Client: This site on CheY, the chemotaxis protein of Halobacterium salinarum, sets a greasy helix face beside an acidic pocket and partly polar loops. How does one minibinder satisfy them all?

The target is: AKQVLLVDDSEFMRNLLREILEEEFEIADEAENGVEAVEMYKEYDPDLVMMDIVMPIRDGIEATSEIKEFDAGAHIIMCTSIGQEEKMKKAVKAGADGYITKPFQKPSVMDAISDVLTA

The starting binder is: SRALNKYIAQFKDFAIREVSVAKEDLSKDEFREYFRANADQGLEFWKESLGGRLTRRQERDKRAARAAMLQIAEDTINALMQ

The predicted pose of the binder on its target:
Amino acid sequence: AKQVLLVDDSEFMRNLLREILEEEFEIADEAENGVEAVEMYKEYDPDLVMMDIVMPIRDGIEATSEIKEFDAGAHIIMCTSIGQEEKMKKAVKAGADGYITKPFQKPSVMDAISDVLTA
Amino acid sequence: SRALNKYIAQFKDFAIREVSVAKEDLSKDEFREYFRANADQGLEFWKESLGGRLTRRQERDKRAARAAMLQIAEDTINALMQ
Repeated sequence: AKQVLLVDDSEFMRNLLREILEEEFEIADEAENGVEAVEMYKEYDPDLVMMDIVMPIRDGIEATSEIKEFDAGAHIIMCTSIGQEEKMKKAVKAGADGYITKPFQKPSVMDAISDVLTA
Repeated sequence: SRALNKYIAQFKDFAIREVSVAKEDLSKDEFREYFRANADQGLEFWKESLGGRLTRRQERDKRAARAAMLQIAEDTINALMQ
């Protein structure tokens, strides 16, 4: 199974993503900030990152940029919250490959992943 | 149940974070709608984890958990959006 790295400082959100993804993906690890996300990416070389935008210490935009500099082929899907349109635009410029919006709907999440992994 | 209580506790942290991040961008009513949708989604995943059919007790527990989560959202909105 493909490996996914879950990056969100909200345990509620990580639990929802895990429930959606664990039947088809292996969860490599779960990060709670952008520093952990970059470190874990380098450690696990996951097939996919589900990346929250606003996080303590280092945000998802900074983490996305760092991961893409390390591995231009990284597959990163941003997980956006209500009111984050401007931040989402910045994430796209940082190299994000797709996005999903909270609250998560399983079909929409799986479609976004399919688009990114089969592009 | 223990699983629902965990969801409720995790929802509180989620609500605090989401309001703190976006309080300059959204109205209280926009947050209320957002949290209602997220609470309902979380409870639906809980229901699916049990096979998709709930006993009468589980339906009551779901309703109580929903009420608790929405109260948490209201309290959070009011506390942080002074």

Consultant: We can compare mutants, each built on the best design so far. All structures and outcomes here are computed predictions, with no binding measurements behind them.

Client: Take Y7M+Q10Y in binder helix 1. Both original residues lie against CheY's F12, and Q10 hydrogen-bonds to its E11 and N15.

Consultant: Predicted affinity is about level, so the start stays. Both replacements still cover target F12, which may matter more than the lost hydrogen bonds.

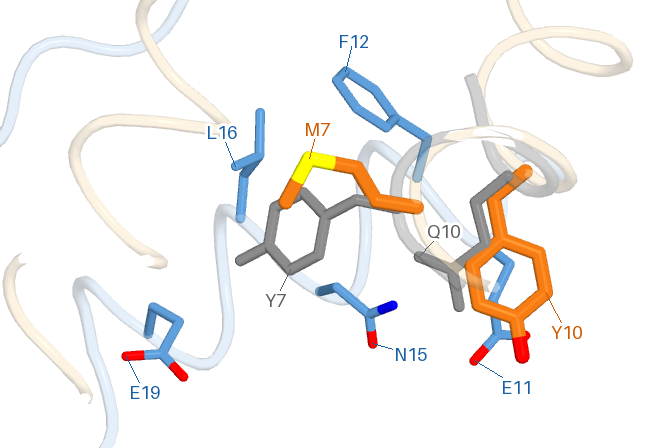
Y7M+Q10Y near target E11, F12 and N15, with old side chains gray, new ones orange and target residues blue. In every panel, a dashed line is a polar contact in that particular model; the text follows the consensus of the predictions, so the two can differ.

Client: What about G42M? This helix 2 glycine only grazes target F12 and L16.

Consultant: It is expected to reduce affinity and is dropped. Methionine reaches both residues, but binder Y7 loses target F12 and binder Q41 loses target F104, suggesting that the bulk displaces neighbors.

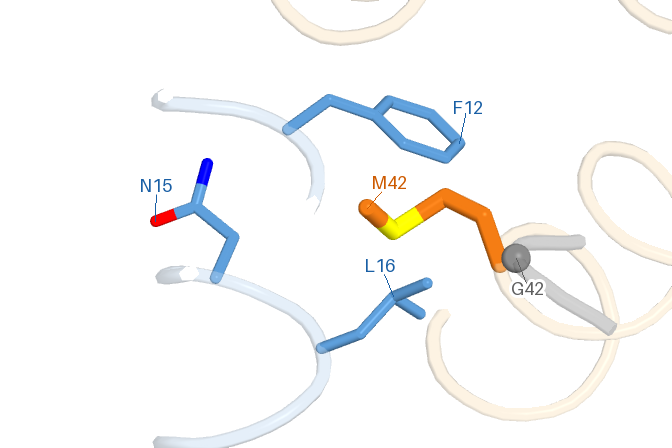
G42M beside target F12, N15 and L16.

Client: And A22N+D25N+F45L? A22 has no steady partner, loop residue D25 skims CheY's G83, and F45 in helix 2 rests on CheY's L16 and I20.

Consultant: Predicted affinity increases, making this the best design so far. N25 hydrogen-bonds to the target's G83 backbone, N22 brushes the same loop, and the smaller L45 keeps both hydrophobic partners. The new bond or an easier fit could help, but neither is isolated.

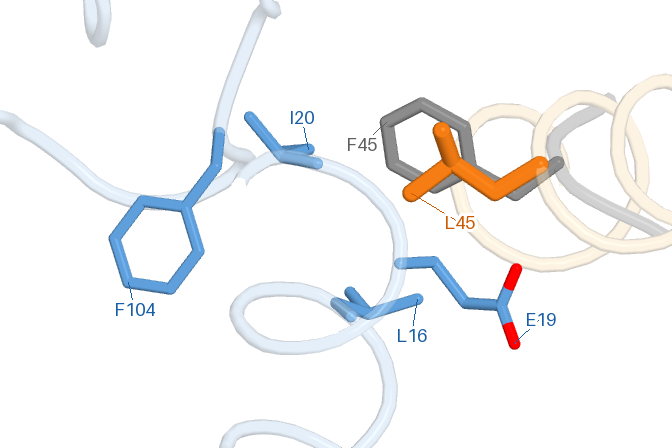
F45L with target L16, E19, I20 and F104.

Client: How does F11H+Y34E+Q41D fare? F11 touches target F12, Y34 meets target I82 and K102, and Q41 bonds to the target's F104 backbone.

Consultant: It is strongly disfavored by the calculation and discarded. The binder cannot be placed reliably, so new contacts are unknown. Trading aromatic packing for polarity and charge is a plausible cause.

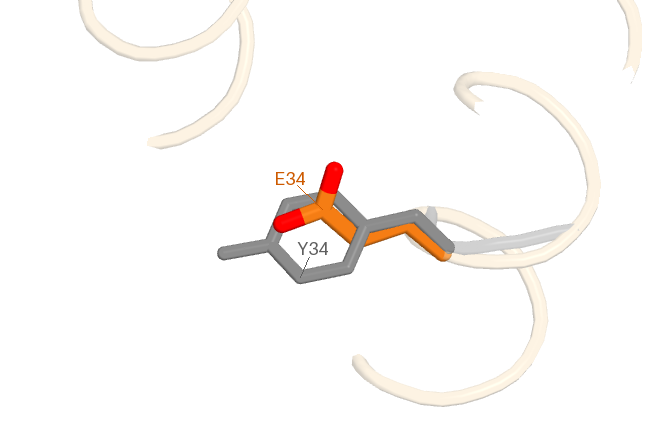
Y34E, with the old binder laid onto the new pose.

Client: What does E30W do? E30, in helix 2, hardly reaches CheY's I82.

Consultant: Predicted affinity decreases sharply, so E30 stays. Tryptophan covers target I82 while binder L26 and Y34 lose it, so the ring probably crowds out existing packing.

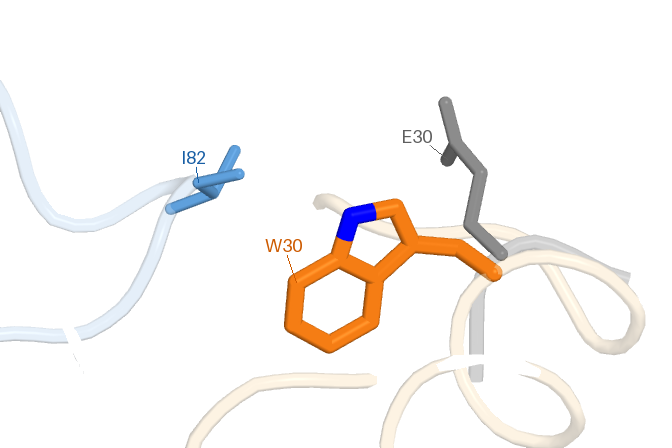
E30W beside target I82.

Client: Consider E18L+N38I+L45F. E18 hydrogen-bonds to target S81, N38 touches target P103, and L45 covers target L16 and I20.

Consultant: This is expected to be a much weaker binder and is set aside. No trustworthy arrangement emerges. Removing E18's hydrogen bond may contribute, but the blame cannot be divided.

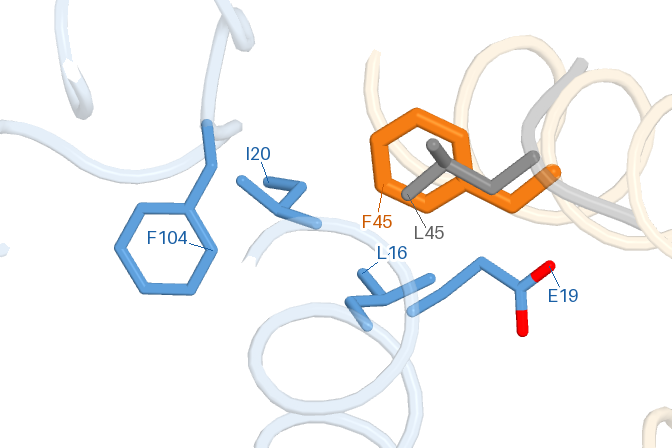
L45F with target L16, E19, I20 and F104.

Client: And N38F alone, replacing that helix 2 contact with target P103?

Consultant: It is inferior by the score and not kept. The ring adds target F12, M13, L16 and K102, yet binder E18 loses target S81 and binder Y34 loses target I82. Those loop contacts apparently outweigh the extra packing.

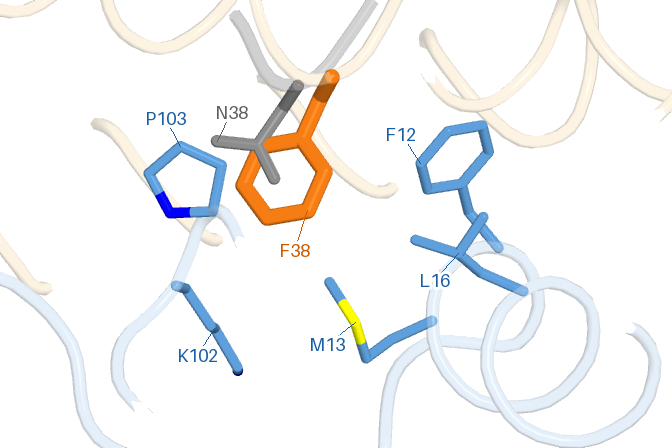
N38F among target F12, M13, L16, K102 and P103.

Client: What of N5T+Q10A? N5 makes no lasting contact, while Q10 bonds to target E11 and N15.

Consultant: The calculation has no real preference, so neither edit is adopted. T5 stays out of contact and A10 still touches target F12. Q10's hydrogen bonds again look dispensable.

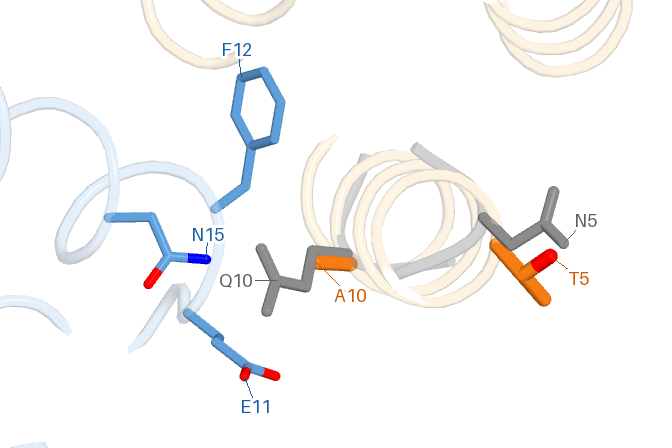
N5T+Q10A with target E11, F12 and N15.

Client: Suppose Y7M comes alone. Y7 now only skirts target F12, L16 and E19.

Consultant: It is expected to enhance affinity and is carried forward. M7 settles against target F12, perhaps because a flexible chain fits more easily. Its earlier neutral showing comes with Q10Y and a different background, either of which could mask a benefit.

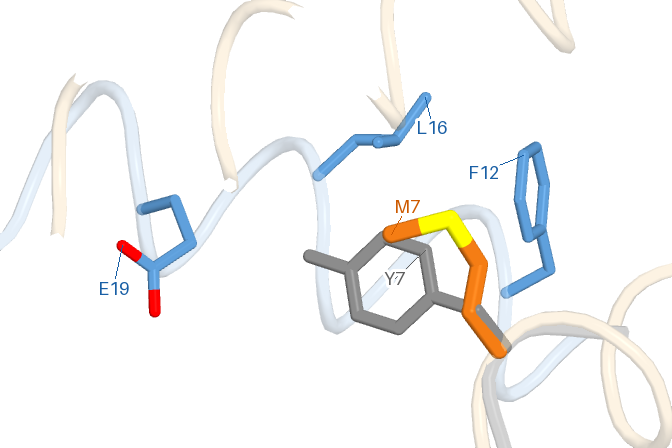
Y7M near target F12, L16 and E19.

Client: With M7 in place, how does N38F do? N38 still rests on target P103.

Consultant: Predicted affinity decreases again, and N38 remains. The ring gains the same partners, while the bond from E18 to target S81 and the packing of Y34 on target I82 again disappear. That repetition supports crowding as the cause.

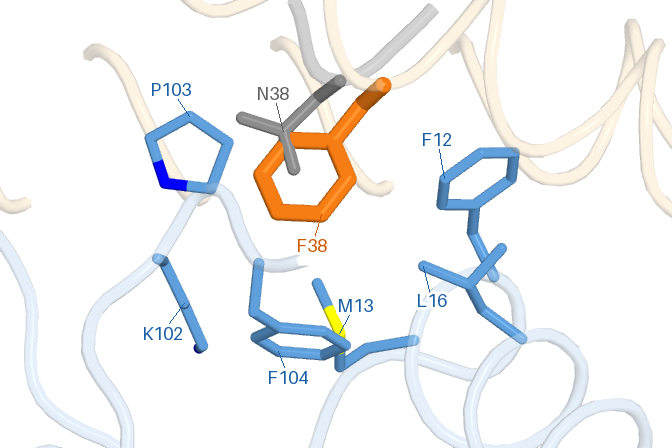
N38F amid target F12, M13, L16, P103 and F104.

Client: How about R17K+Q41T? R17 in helix 1 forms a salt bridge with target D9, and Q41 in helix 2 holds target F104.

Consultant: This is expected to be a stronger binder and becomes the best design so far. K17 pairs with CheY's D8, D9 and D52 and bonds to its V54 backbone, despite its positive K102 nearby. T41 makes only glancing contact. Lysine's compact charged tip probably suits the acidic pocket, though the edits are not separated.

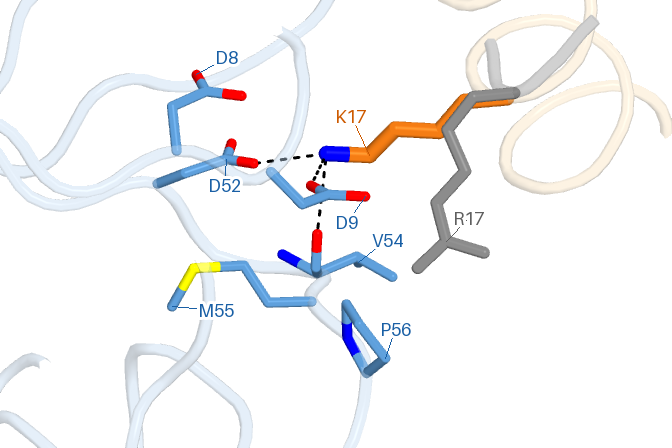
R17K with target D8, D9, D52 and V54.

Client: And F11A+S49Y? F11 leans on target F12, and S49 scarcely meets target E19.

Consultant: It is far inferior by the score and rejected. A11 hardly reaches target F12, Y49 finds no stable partner, and binder N25 loses its backbone bond. The missing ring is a likely cause, although F11 is not changed alone.

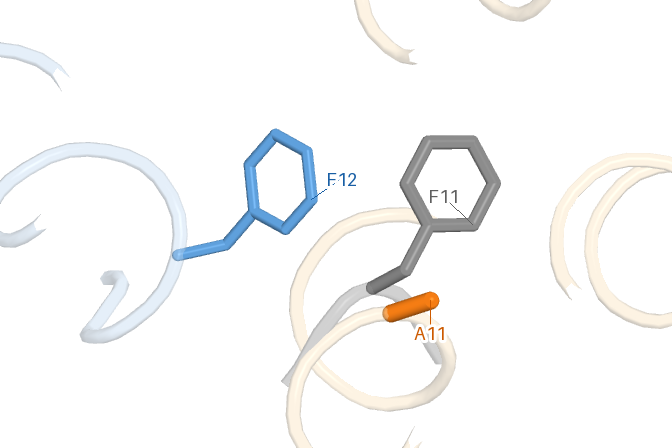
F11A beside target F12.

Client: What happens with N22Q+N25E+A67E? N22 brushes the target loop from S81 to Q84, N25 bonds to its G83, and A67 in helix 3 lacks a steady partner.

Consultant: Predicted affinity hardly moves, so nothing is retained. Q22 bonds to the target's I82 backbone and touches its Q84, while E25 gives up the G83 bond. Gain and loss may cancel.

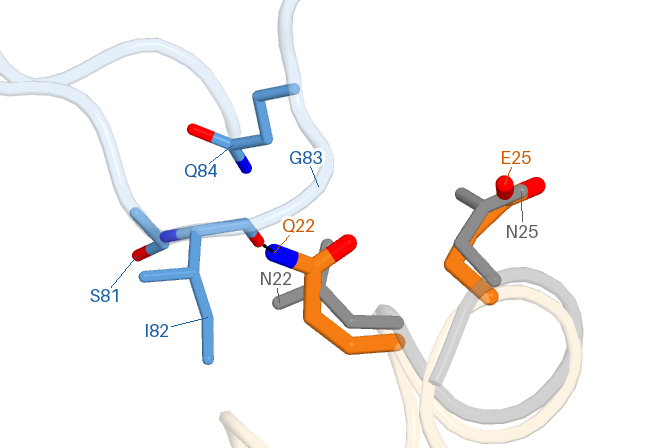
N22Q+N25E along target S81, I82, G83 and Q84.

Client: And Q10A+N22L+N25D, changing those same asparagines and the glutamine bonded to target E11 and N15?

Consultant: It is about equal by the score and not adopted. A10 keeps its packing, and L22 lies against target S81 and Q84, possibly offsetting the backbone bond that D25 lacks.

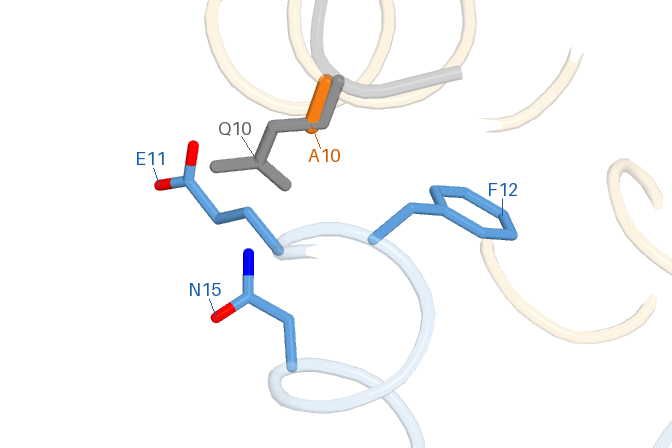
Q10A near target E11, F12 and N15.

Client: What about L26V? This binder loop residue sits against target I82.

Consultant: It is slightly favored by the calculation and kept. V26 still touches target I82, binder F31 joins it, and binder N22 hydrogen-bonds to target Q84. The shorter side chain may let the loops sit closer.

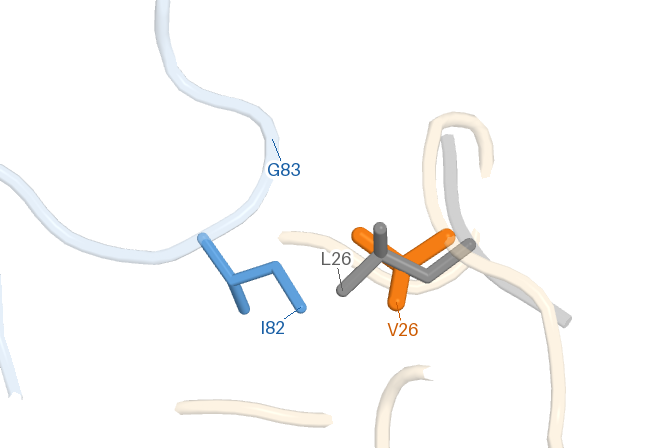
L26V beside target I82 and G83.

Client: How does M7I compare, given M7's contact with target F12?

Consultant: It is expected to leave affinity about unchanged, so M7 stays. I7 only grazes target F12, but binder M69 now reaches that ring and may compensate.

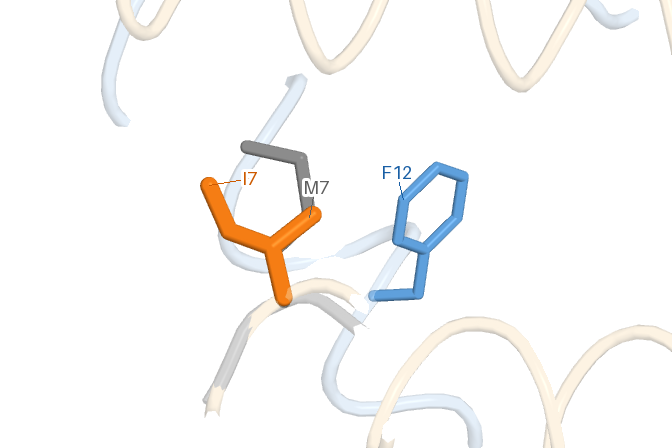
M7I beside target F12.

Client: And T41V? T41 lightly touches target L16, P103, F104 and Q105.

Consultant: Predicted affinity holds steady, and T41 remains. Valine nestles against target L16, but the contacts do not explain why that brings no gain.

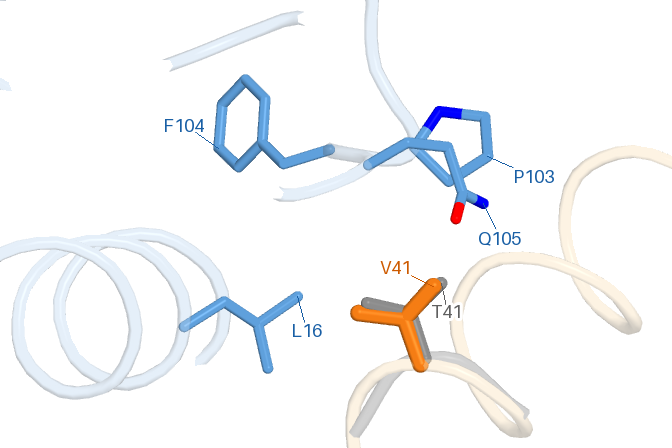
T41V among target L16, P103, F104 and Q105.

Client: Which design comes out best overall?

Consultant: The one carrying Y7M+R17K+A22N+D25N+L26V+Q41T+F45L. It is expected to be a much stronger binder than the start, and its interface is modelled with confidence.

Its sequence is: SRALNKMIAQFKDFAIKEVSVNKENVSKDEFREYFRANADTGLELWKESLGGRLTRRQERDKRAARAAMLQIAEDTINALMQ

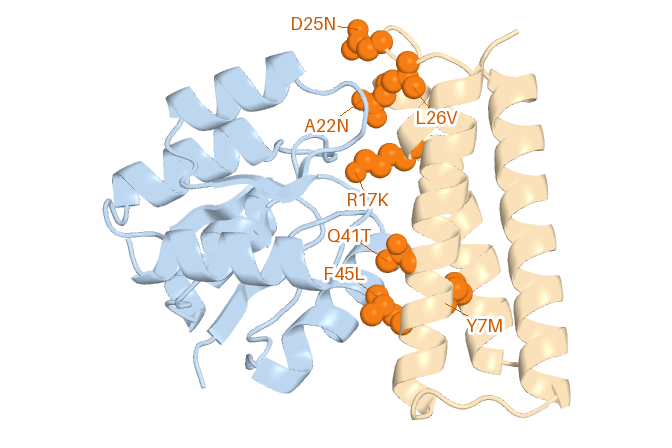
The final complex, with the target pale blue, the binder pale orange and side chains that differ from the start as orange spheres.

Client: So what does this target want from a binder?

Consultant: The predictions favor hydrophobic cover for the target helix: binder M7, F11 and F14 around CheY's F12, and L45 over its L16 and I20. They favor a design with lysine at 17 facing the acidic pocket. Along the target loop from S81 to Q84, binder E18, N22 and N25 supply hydrogen bonds while V26, F31 and Y34 enclose its I82. The modestly sized A37 and N38 meet target P103.

Binder positions 10, 22 and 25 appear tolerant, and 41 accepts threonine or valine. The predictions disfavor bulk at 30, 38 and 42, where new contacts cost existing ones, as well as the combined edits that remove F11, Y34 or E18.